The target is delta-aminolevulinic acid dehydratase.

Target sequence: MDPANYREALREAALDELEGADIMMVKPGMPYLDVVRSLRDNTTLPISVYHVSGEYAMLKAAAERGWLNERDAALEALTCFRRAGADIILTYYAVQASKWLAGEK

Starting binder: GDAELLSKTVFIANPDADEDEEVEEEEVDVEEDEDGNYALVDKDGNPVLRGLPPKILRHILKLAAAEDDDEAIFIVNDGRAVRLRVR

Modelled complex:
Amino acid sequence: MDPANYREALREAALDELEGADIMMVKPGMPYLDVVRSLRDNTTLPISVYHVSGEYAMLKAAAERGWLNERDAALEALTCFRRAGADIILTYYAVQASKWLAGEK
Amino acid sequence: GDAELLSKTVFIANPDADEDEEVEEEEVDVEEDEDGNYALVDKDGNPVLRGLPPKILRHILKLAAAEDDDEAIFIVNDGRAVRLRVR
């Protein structure tokens, strides 16, 4: 994303809030953590992040090849979304993450 | 740490993640806690989701009430994946 798109995202969020939006969404997730942070700092609305299929597919493919640990990488990504300011995370890992957080290996 | 941050996060399964996994429906009521946040509780009064700020609760209720958004699967505090029906 270039800097002009960053300010455009902030303007769109402000317009959405004026139009009665209940929530802000950033999609995709990992490439735009800076946008998530900026929205967190500039709106009182909840922020959701959409963890897109391409991000999921890349992680699955690398894990299947043994290049990374899937649990560690997936939880790290979800943690990054939360740390950047997301209140809600939409992800293909939702069910699996819930199991990992409950103690499953 | 990571587990602490994520334990306070609302996770929703992506709408197009239509796997073969069957998901049960959980009937809940809304209760306010002493901090001004909210919990969704089951018929026995046990919290299913807790620590919900008002604006996040409002969004969850909209997702749970939408018929065409029956793909909204919530990960509740005990780790189960459920659809929510709010009384």
């Amino acid at each position: 994303m270039d800097p002009a798109n960053y300010r455009e995202a902030l303007r769109e969020a402000a317009l959405d809030e004026l139009e009665g939006a209940d929530i802000m969404m950033v999609k995709p997730g990992m490439p735009y953590l800076d946008v998530v942070r900026s929205l967190r700092d500039n709106t009182t609305l909840p922020i959701s992040v959409y963890h897109v299929s391409g991000e999921y597919a890349m992680l699955k493919a690398a894990a299947e090849r043994g290049w990374l640990n899937e649990r560690d990488a997936a939880l790290e990504a979800l943690t990054c979304f939360r740390r950047a300011g997301a209140d809600i995370i939409l992800t293909y890992y939702a069910v699996q993450a819930s199991k990992w957080l409950a103690g499953e290996k | 740490g990571d587990a602490e941050l994520l334990s306070k996060t609302v996770f929703i399964a992506n709408p197009d993640a239509d796997e073969d996994e069957e998901v049960e429906e959980e009937e809940v009521d809304v209760e306010e806690d002493e901090d001004g946040n909210y919990a969704l509780v089951d018929k026995d009064g046990n919290p299913v989701l807790r620590g919900l700020p008002p604006k996040i609760l409002r969004h969850i209720l909209k997702l749970a009430a939408a018929e065409d958004d029956d793909e909204a699967i919530f990960i509740v505090n005990d780790g189960r994946a459920v659809r929510l029906r709010v009384r």

All the structures and binding effects here come from computation rather than measurement.

## Round 1: N14D

The binder's N14, in a loop just past its first strand, rests against target Y50, L90, T91 and Y92 and hydrogen-bonds to the backbone of H51 and T91. N14D swaps its amide for a carboxylate.

The predicted effect is neutral, so the parent sequence, the best design so far, stays. Aspartate keeps only the Y92 contact, and binder D16 loses its hold on that tyrosine. The asparagine's network may be worth less than it looks.

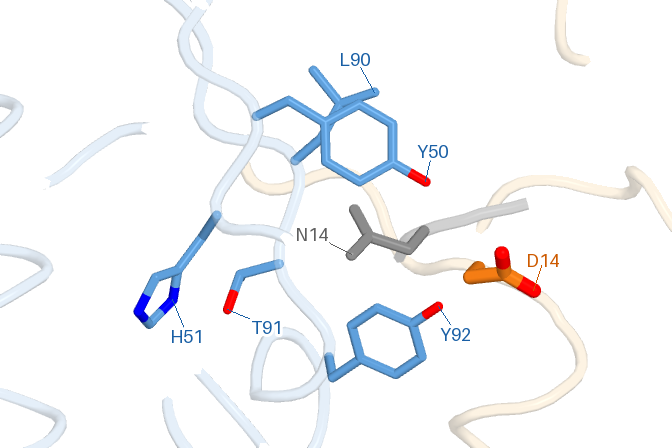
N14D near target Y50, H51, T91 and Y92, with the old side chain gray, the new one orange and target residues blue. Throughout, dashed lines are the polar contacts of just the one model drawn; the text goes by what most predictions agree on, which may be fewer bonds.

## Round 2: K55S

K55S shortens a lysine in the binder's second helix that lies against target loop residues L45 and P46.

Again the predicted effect is neutral, and the parent is unchanged. Serine reaches only P46, while binder L6 picks up target L75 and binder I56 picks up target I88. A long, positive side chain seems optional here.

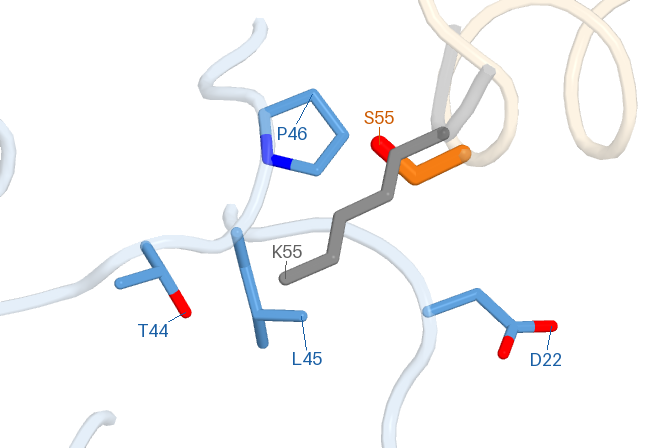
K55S beside target L45 and P46.

## Round 3: V10A and K55R

V10, on the binder's first strand, touches target I88 and pairs backbone to backbone with I89. V10A trims it, while K55R puts arginine in place of the lysine against target L45 and P46.

The predicted effect is negative, and the pair is dropped. No reliable bound structure emerges. Alanine favors strands less than valine does and might loosen the pairing, but the arginine could also be responsible.

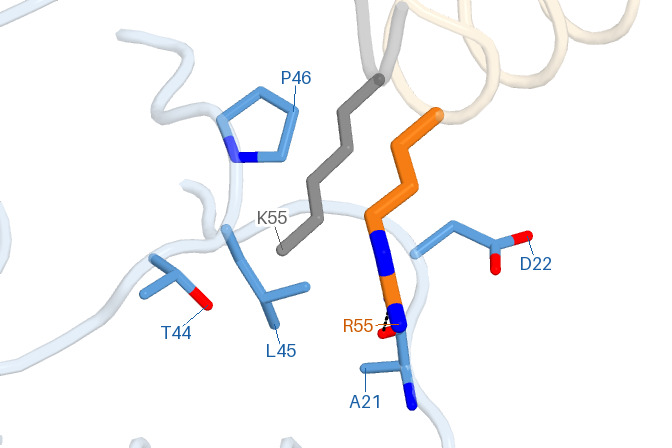
K55R with target D22, L45 and P46.

## Round 4: V10R and I75K

V10R changes the same valine beside target I88. I75K replaces an isoleucine on the binder's fifth strand that sits against A94, V95 and S98 of a target helix.

This time the predicted effect is strongly negative, and neither mutation is kept. The binder's placement becomes uncertain. Both mutations bring long, charged side chains to largely nonpolar surfaces, where shedding water is probably costly.

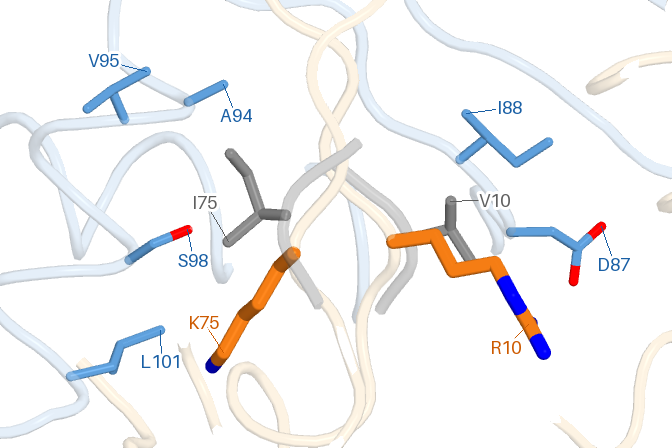
V10R and I75K with target I88, A94, V95 and S98.

## Round 5: F11L and A13S

Both mutations fall on the binder's first strand. F11L replaces a ring that contacts target L78 and I89, and A13S adds a hydroxyl to a residue that just grazes target T91 and A94.

The predicted effect is strongly positive, and this becomes the parent sequence. Leucine keeps I89 and gives up L78, while serine makes the same faint contacts as alanine. The contacts don't explain the gain. Perhaps the smaller leucine lets the strand settle more comfortably, though serine may contribute too.

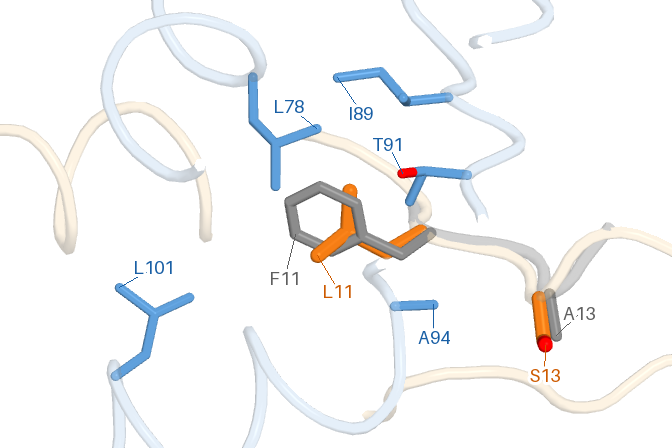
F11L and A13S near target L78, I89, T91 and A94.

## Round 6: L5G and L6K

In the binder's first helix, L5 leans on target R82, and L6 on target L78 and L101. L5G removes one side chain, and L6K gives the other a charge.

The pair has a strongly negative predicted effect and is discarded. The model finds no convincing way to dock it. Glycine tends to destabilize helices, and lysine is a poor partner for leucines, so either could be the cause.

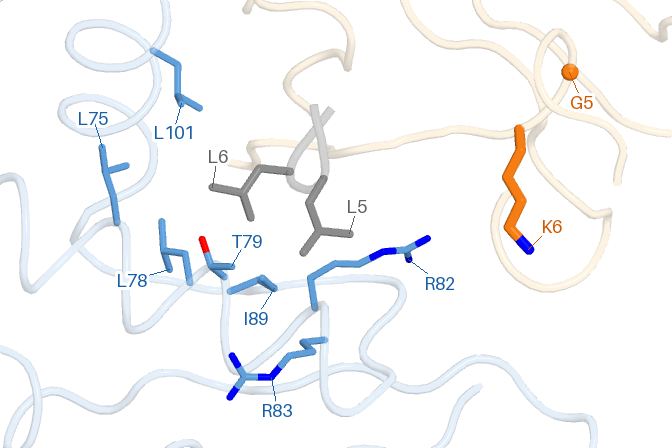
L5G and L6K, with the variant laid onto the earlier design's pose, near target L78, R82 and L101.

## Round 7: D2P

D2P puts proline near the start of the binder's first helix, where aspartate touches target T79.

The predicted effect is positive, and P2 joins the parent sequence. Proline only brushes target T79 and L101, while binder A81 gains a contact with target V95. Proline often suits the first turn of a helix, so the benefit may come from steadying the binder or from removing a charge near nonpolar residues.

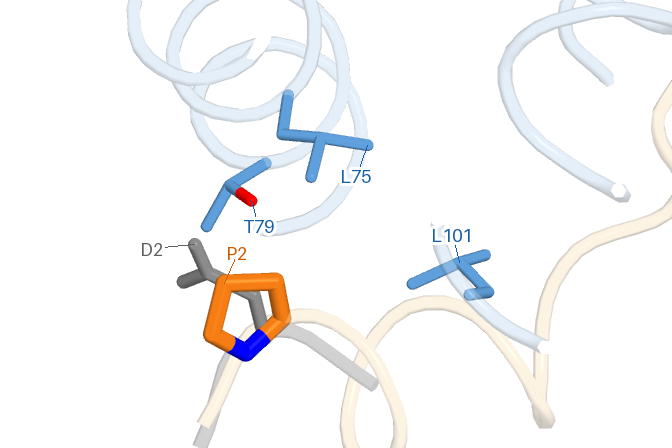
D2P beside target L75, T79 and L101.

## Round 8: N14K and R58K

N14K replaces the asparagine that hydrogen-bonds to the backbone of target H51 and T91. R58K alters a residue in the binder's second helix that forms a salt bridge with target D22.

Together they have a strongly negative predicted effect, and the parent stands. K58 preserves the salt bridge, but K14 touches only target Y50, and binder D16 loses its hydrogen bond to target Y92. Aspartate gave up similar bonds harmlessly in round 1, so lysine's length or positive charge at 14 is a likelier problem. R58K cannot be ruled out.

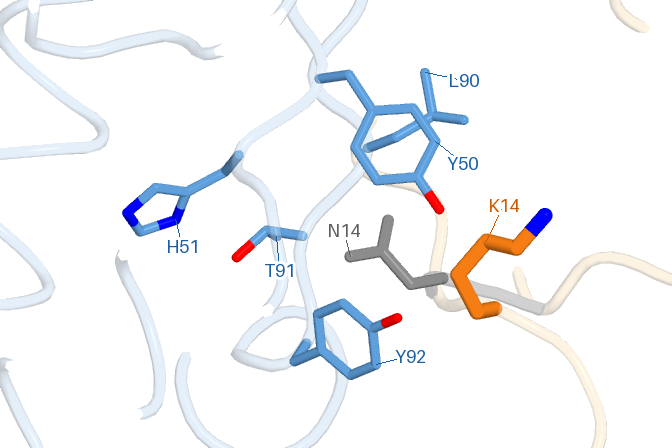
N14K among target Y50, H51, T91 and Y92.

## Round 9: S13H and I75S

S13H enlarges the binder serine that skims target T91 and A94. I75S shrinks the isoleucine covering target A94, V95 and S98.

The predicted effect is strongly negative, so both are left behind. Neither new side chain makes more than glancing contact. Binder D16 gains a hydrogen bond to target Y50, but N14 loses one to the backbone of target T91. Serine probably leaves the target helix poorly covered, and histidine may crowd the end of the binder's strand.

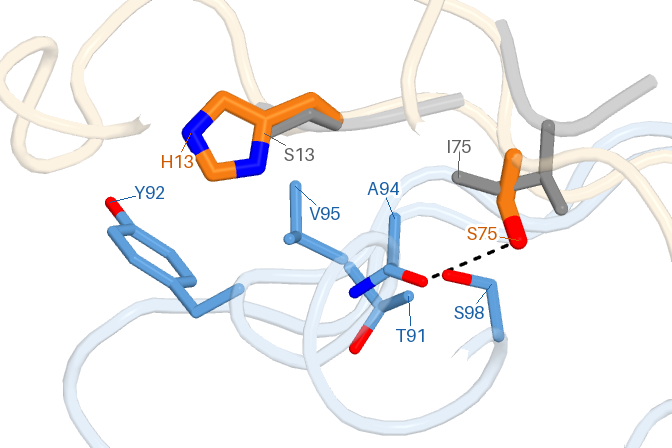
S13H and I75S near target T91, Y92, A94, V95 and S98.

## Round 10: I56L

I56, in the binder's second helix, sits against target P46 and D87. I56L keeps its size and nonpolar character but moves the branch point.

Even so, the predicted effect is negative, and isoleucine stays. Leucine holds both contacts and adds target I88, while elsewhere binder G79 loses its backbone hydrogen bond to target S98. The different shape may nudge the whole binder out of its best position.

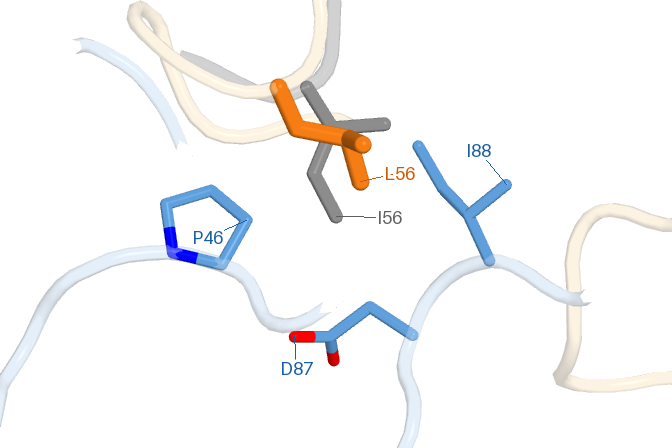
I56L against target P46, D87 and I88.

## Round 11: P2D and N14P

P2D restores aspartate where proline lightly touches target T79 and L101. N14P puts proline in place of the binder asparagine bonded to target H51 and T91.

On balance the predicted effect is neutral, and the parent is retained. D2 contacts target L101, and P14 lies against target Y50, T91 and Y92 without the old hydrogen bonds. Since P2D undoes an earlier gain, P14 may be making up the difference, perhaps by stiffening the loop.

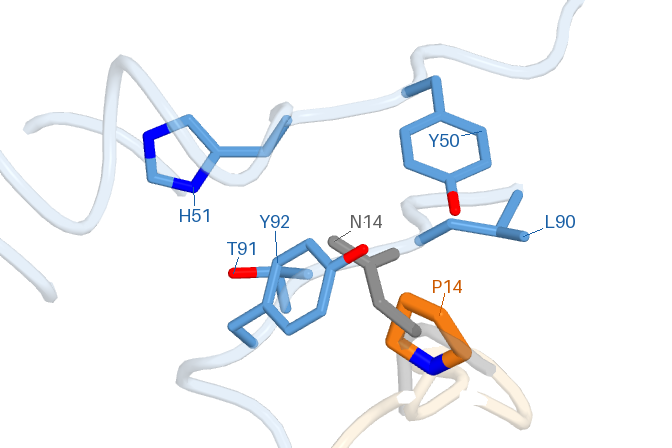
N14P with target Y50, T91 and Y92.

## Round 12: I56G and K62A

Two side chains in the binder's second helix are cut back. I56G removes the one against target P46 and D87, and K62A removes a salt bridge to target D22.

The result is a strongly negative predicted effect, and the pair is set aside. There is no trustworthy complex to inspect. Lost packing, a weakened helix and the missing charge pair are all plausible causes.

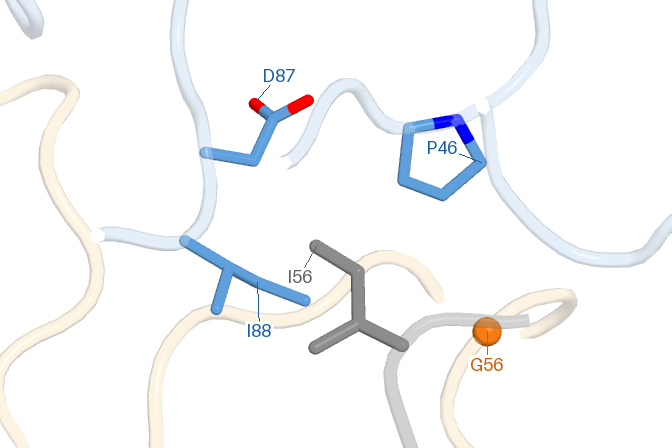
I56G, with the variant laid onto the earlier design's pose, near target P46, D87 and I88.

## Round 13: T9E and R58N

T9, just before the binder's first strand, hydrogen-bonds to target R82 and touches I88 and I89. It becomes glutamate through T9E, while R58N replaces the arginine paired with target D22.

The predicted effect is strongly negative, leaving the parent as it is. Although its charge complements target R82, E9 hardly reaches R82 or D87, and N58 has no stable partner. The strand pairing also shifts: binder V10 loses its backbone bonds to target D87 and I89, and binder L11 bonds to D87 instead. That slip, the lost salt bridge or both may account for the decline.

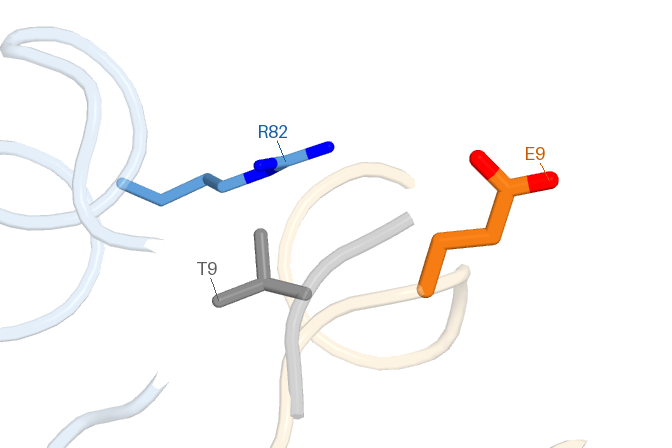
T9E beside target R82, with the old binder laid onto the new pose.

## Round 14: L11F and S13A

L11F and S13A return the binder's first strand to its starting sequence. In the parent, L11 contacts target I89, and S13 grazes target T91 and A94.

The reversal's predicted effect is strongly negative, so L11 and S13 remain. Phenylalanine reaches target L78, I89, A94 and L101, and alanine still barely touches. However, binder T9, G79 and A81 lose their respective contacts with target I88, S98 and V95. The ring may win local packing at the expense of the overall fit, though the two mutations are again inseparable.

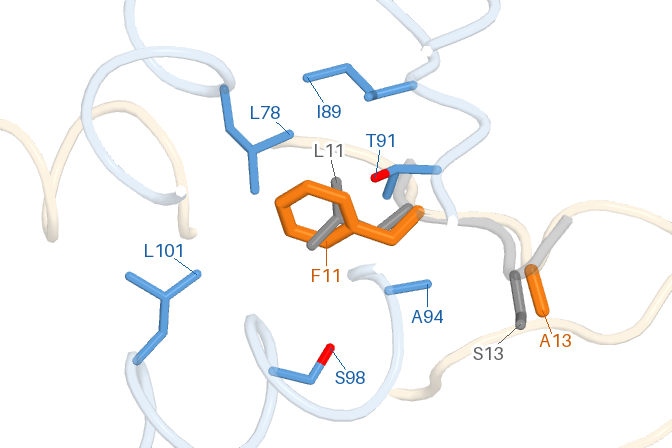
L11F and S13A among target L78, I89, T91, A94 and L101.

## Round 15: T9V and N14P

T9V swaps a methyl for the hydroxyl of the binder threonine that bonds to target R82 and touches I88 and I89. N14P again replaces the asparagine bonded to target H51 and T91.

Here the predicted effect is positive, and both mutations enter the parent sequence. V9 nestles against target R82, I88 and I89, and P14 against target Y50, T91 and Y92, though binder V10 and A81 lose some packing. Nonpolar contact and a more rigid backbone seem to outweigh the lost hydrogen bonds. Round 11 hints that proline helps, but valine's share is unknown.

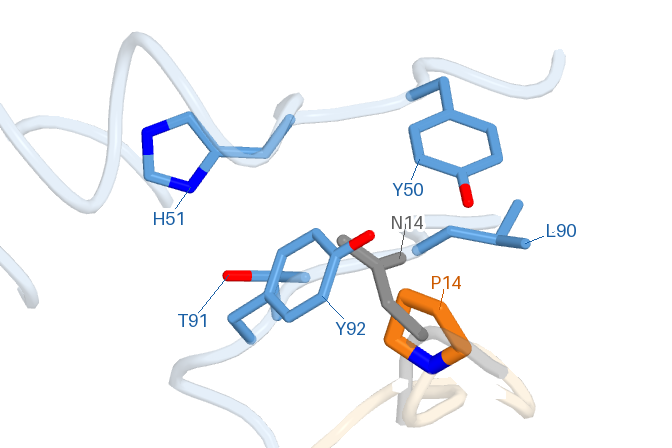
N14P against target Y50, T91 and Y92.

## Round 16: I12V and I56R

Binder I12 touches target I88 and L90 and pairs with the backbone of I89 and T91. I12V shortens it, and I56R adds charge where the second helix meets target P46, D87 and I88.

The predicted effect is strongly negative, and neither carries forward. V12 keeps the backbone bonds but loses I88. R56 keeps its neighbors and even forms a salt bridge with target D87. That bridge apparently cannot offset thinner packing at 12, a poorer fit at 56, or both.

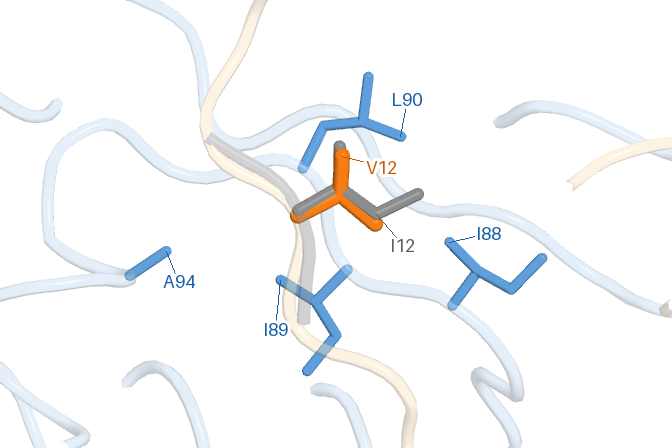
I12V near target I88, I89 and L90.

## Round 17: L11D

L11D puts a carboxylate in the binder's first strand, where leucine now contacts target I89 and T91.

On its own, it has a strongly negative predicted effect and is rejected. No dependable binding arrangement is found. Aspartate is a poor strand former, and burying its charge against target I89 is likely to be expensive.

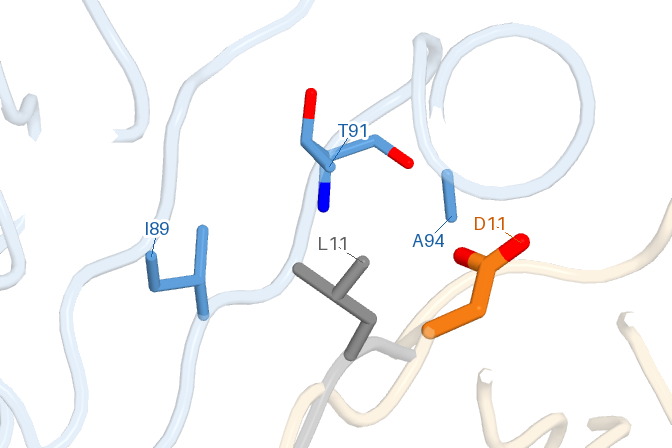
L11D, with the variant laid onto the earlier design's pose, near target I89, T91 and A94.

## Round 18: L11F and S13D

L11F enlarges the binder leucine against target I89 and T91, while S13D adds a charge to the residue skimming target T91 and A94.

The predicted effect is strongly negative, and the parent sequence holds. F11 adds target L78, D13 only brushes T91, Y92, A94 and V95, and binder E19 loses target V95. This fits the idea that phenylalanine is too bulky here, although an unpaired aspartate could hurt as well.

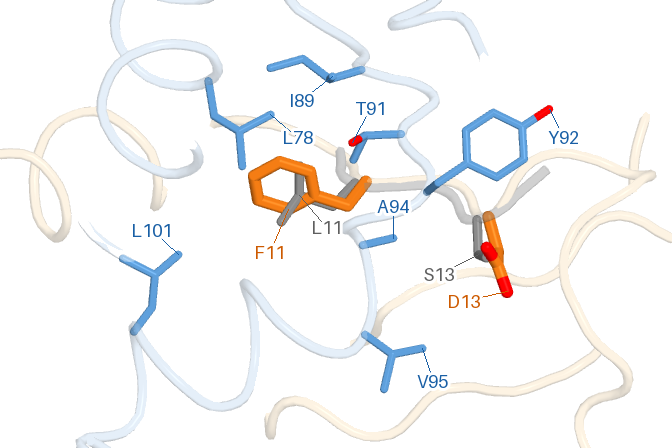
L11F and S13D with target L78, I89, T91, Y92 and A94.

## What this target wants

The best design comes from round 15 and carries D2P, T9V, F11L, A13S and N14P. It has a confidently modelled interface and is predicted to be far better than the start.

Final binder: GPAELLSKVVLISPPDADEDEEVEEEEVDVEEDEDGNYALVDKDGNPVLRGLPPKILRHILKLAAAEDDDEAIFIVNDGRAVRLRVR

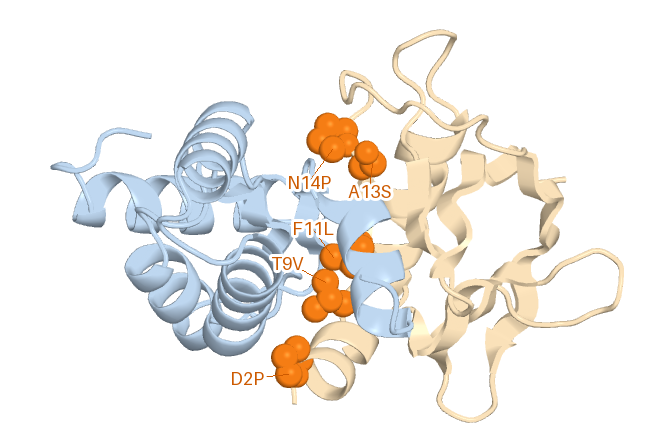
The whole final complex, with the target pale blue, the binder pale orange and side chains that differ from the start as orange spheres.

The predictions favor a binder strand that pairs with the target backbone from D87 to T91, carrying medium-sized nonpolar side chains: valine at 9 and 10, leucine at 11 and isoleucine at 12. They prefer a small serine at 13, though it was never tested alone, and prolines at 2 and 14.

Around that strand, the favored design sets L6 against target L78 and L101, I56 against target P46, D87 and I88, and I75 against target A94, V95 and S98. It also keeps R58 paired with target D22, while binder position 55 tolerates a small side chain.

The clearest things to avoid are aspartate at 11 and leucine at 56. Paired mutations also argue against phenylalanine at 11, glycine in the contacting helices, and charges on the nonpolar patches. Above all, the predictions favor side chains that fit without disturbing the rest of the interface, even when an alternative makes more contacts.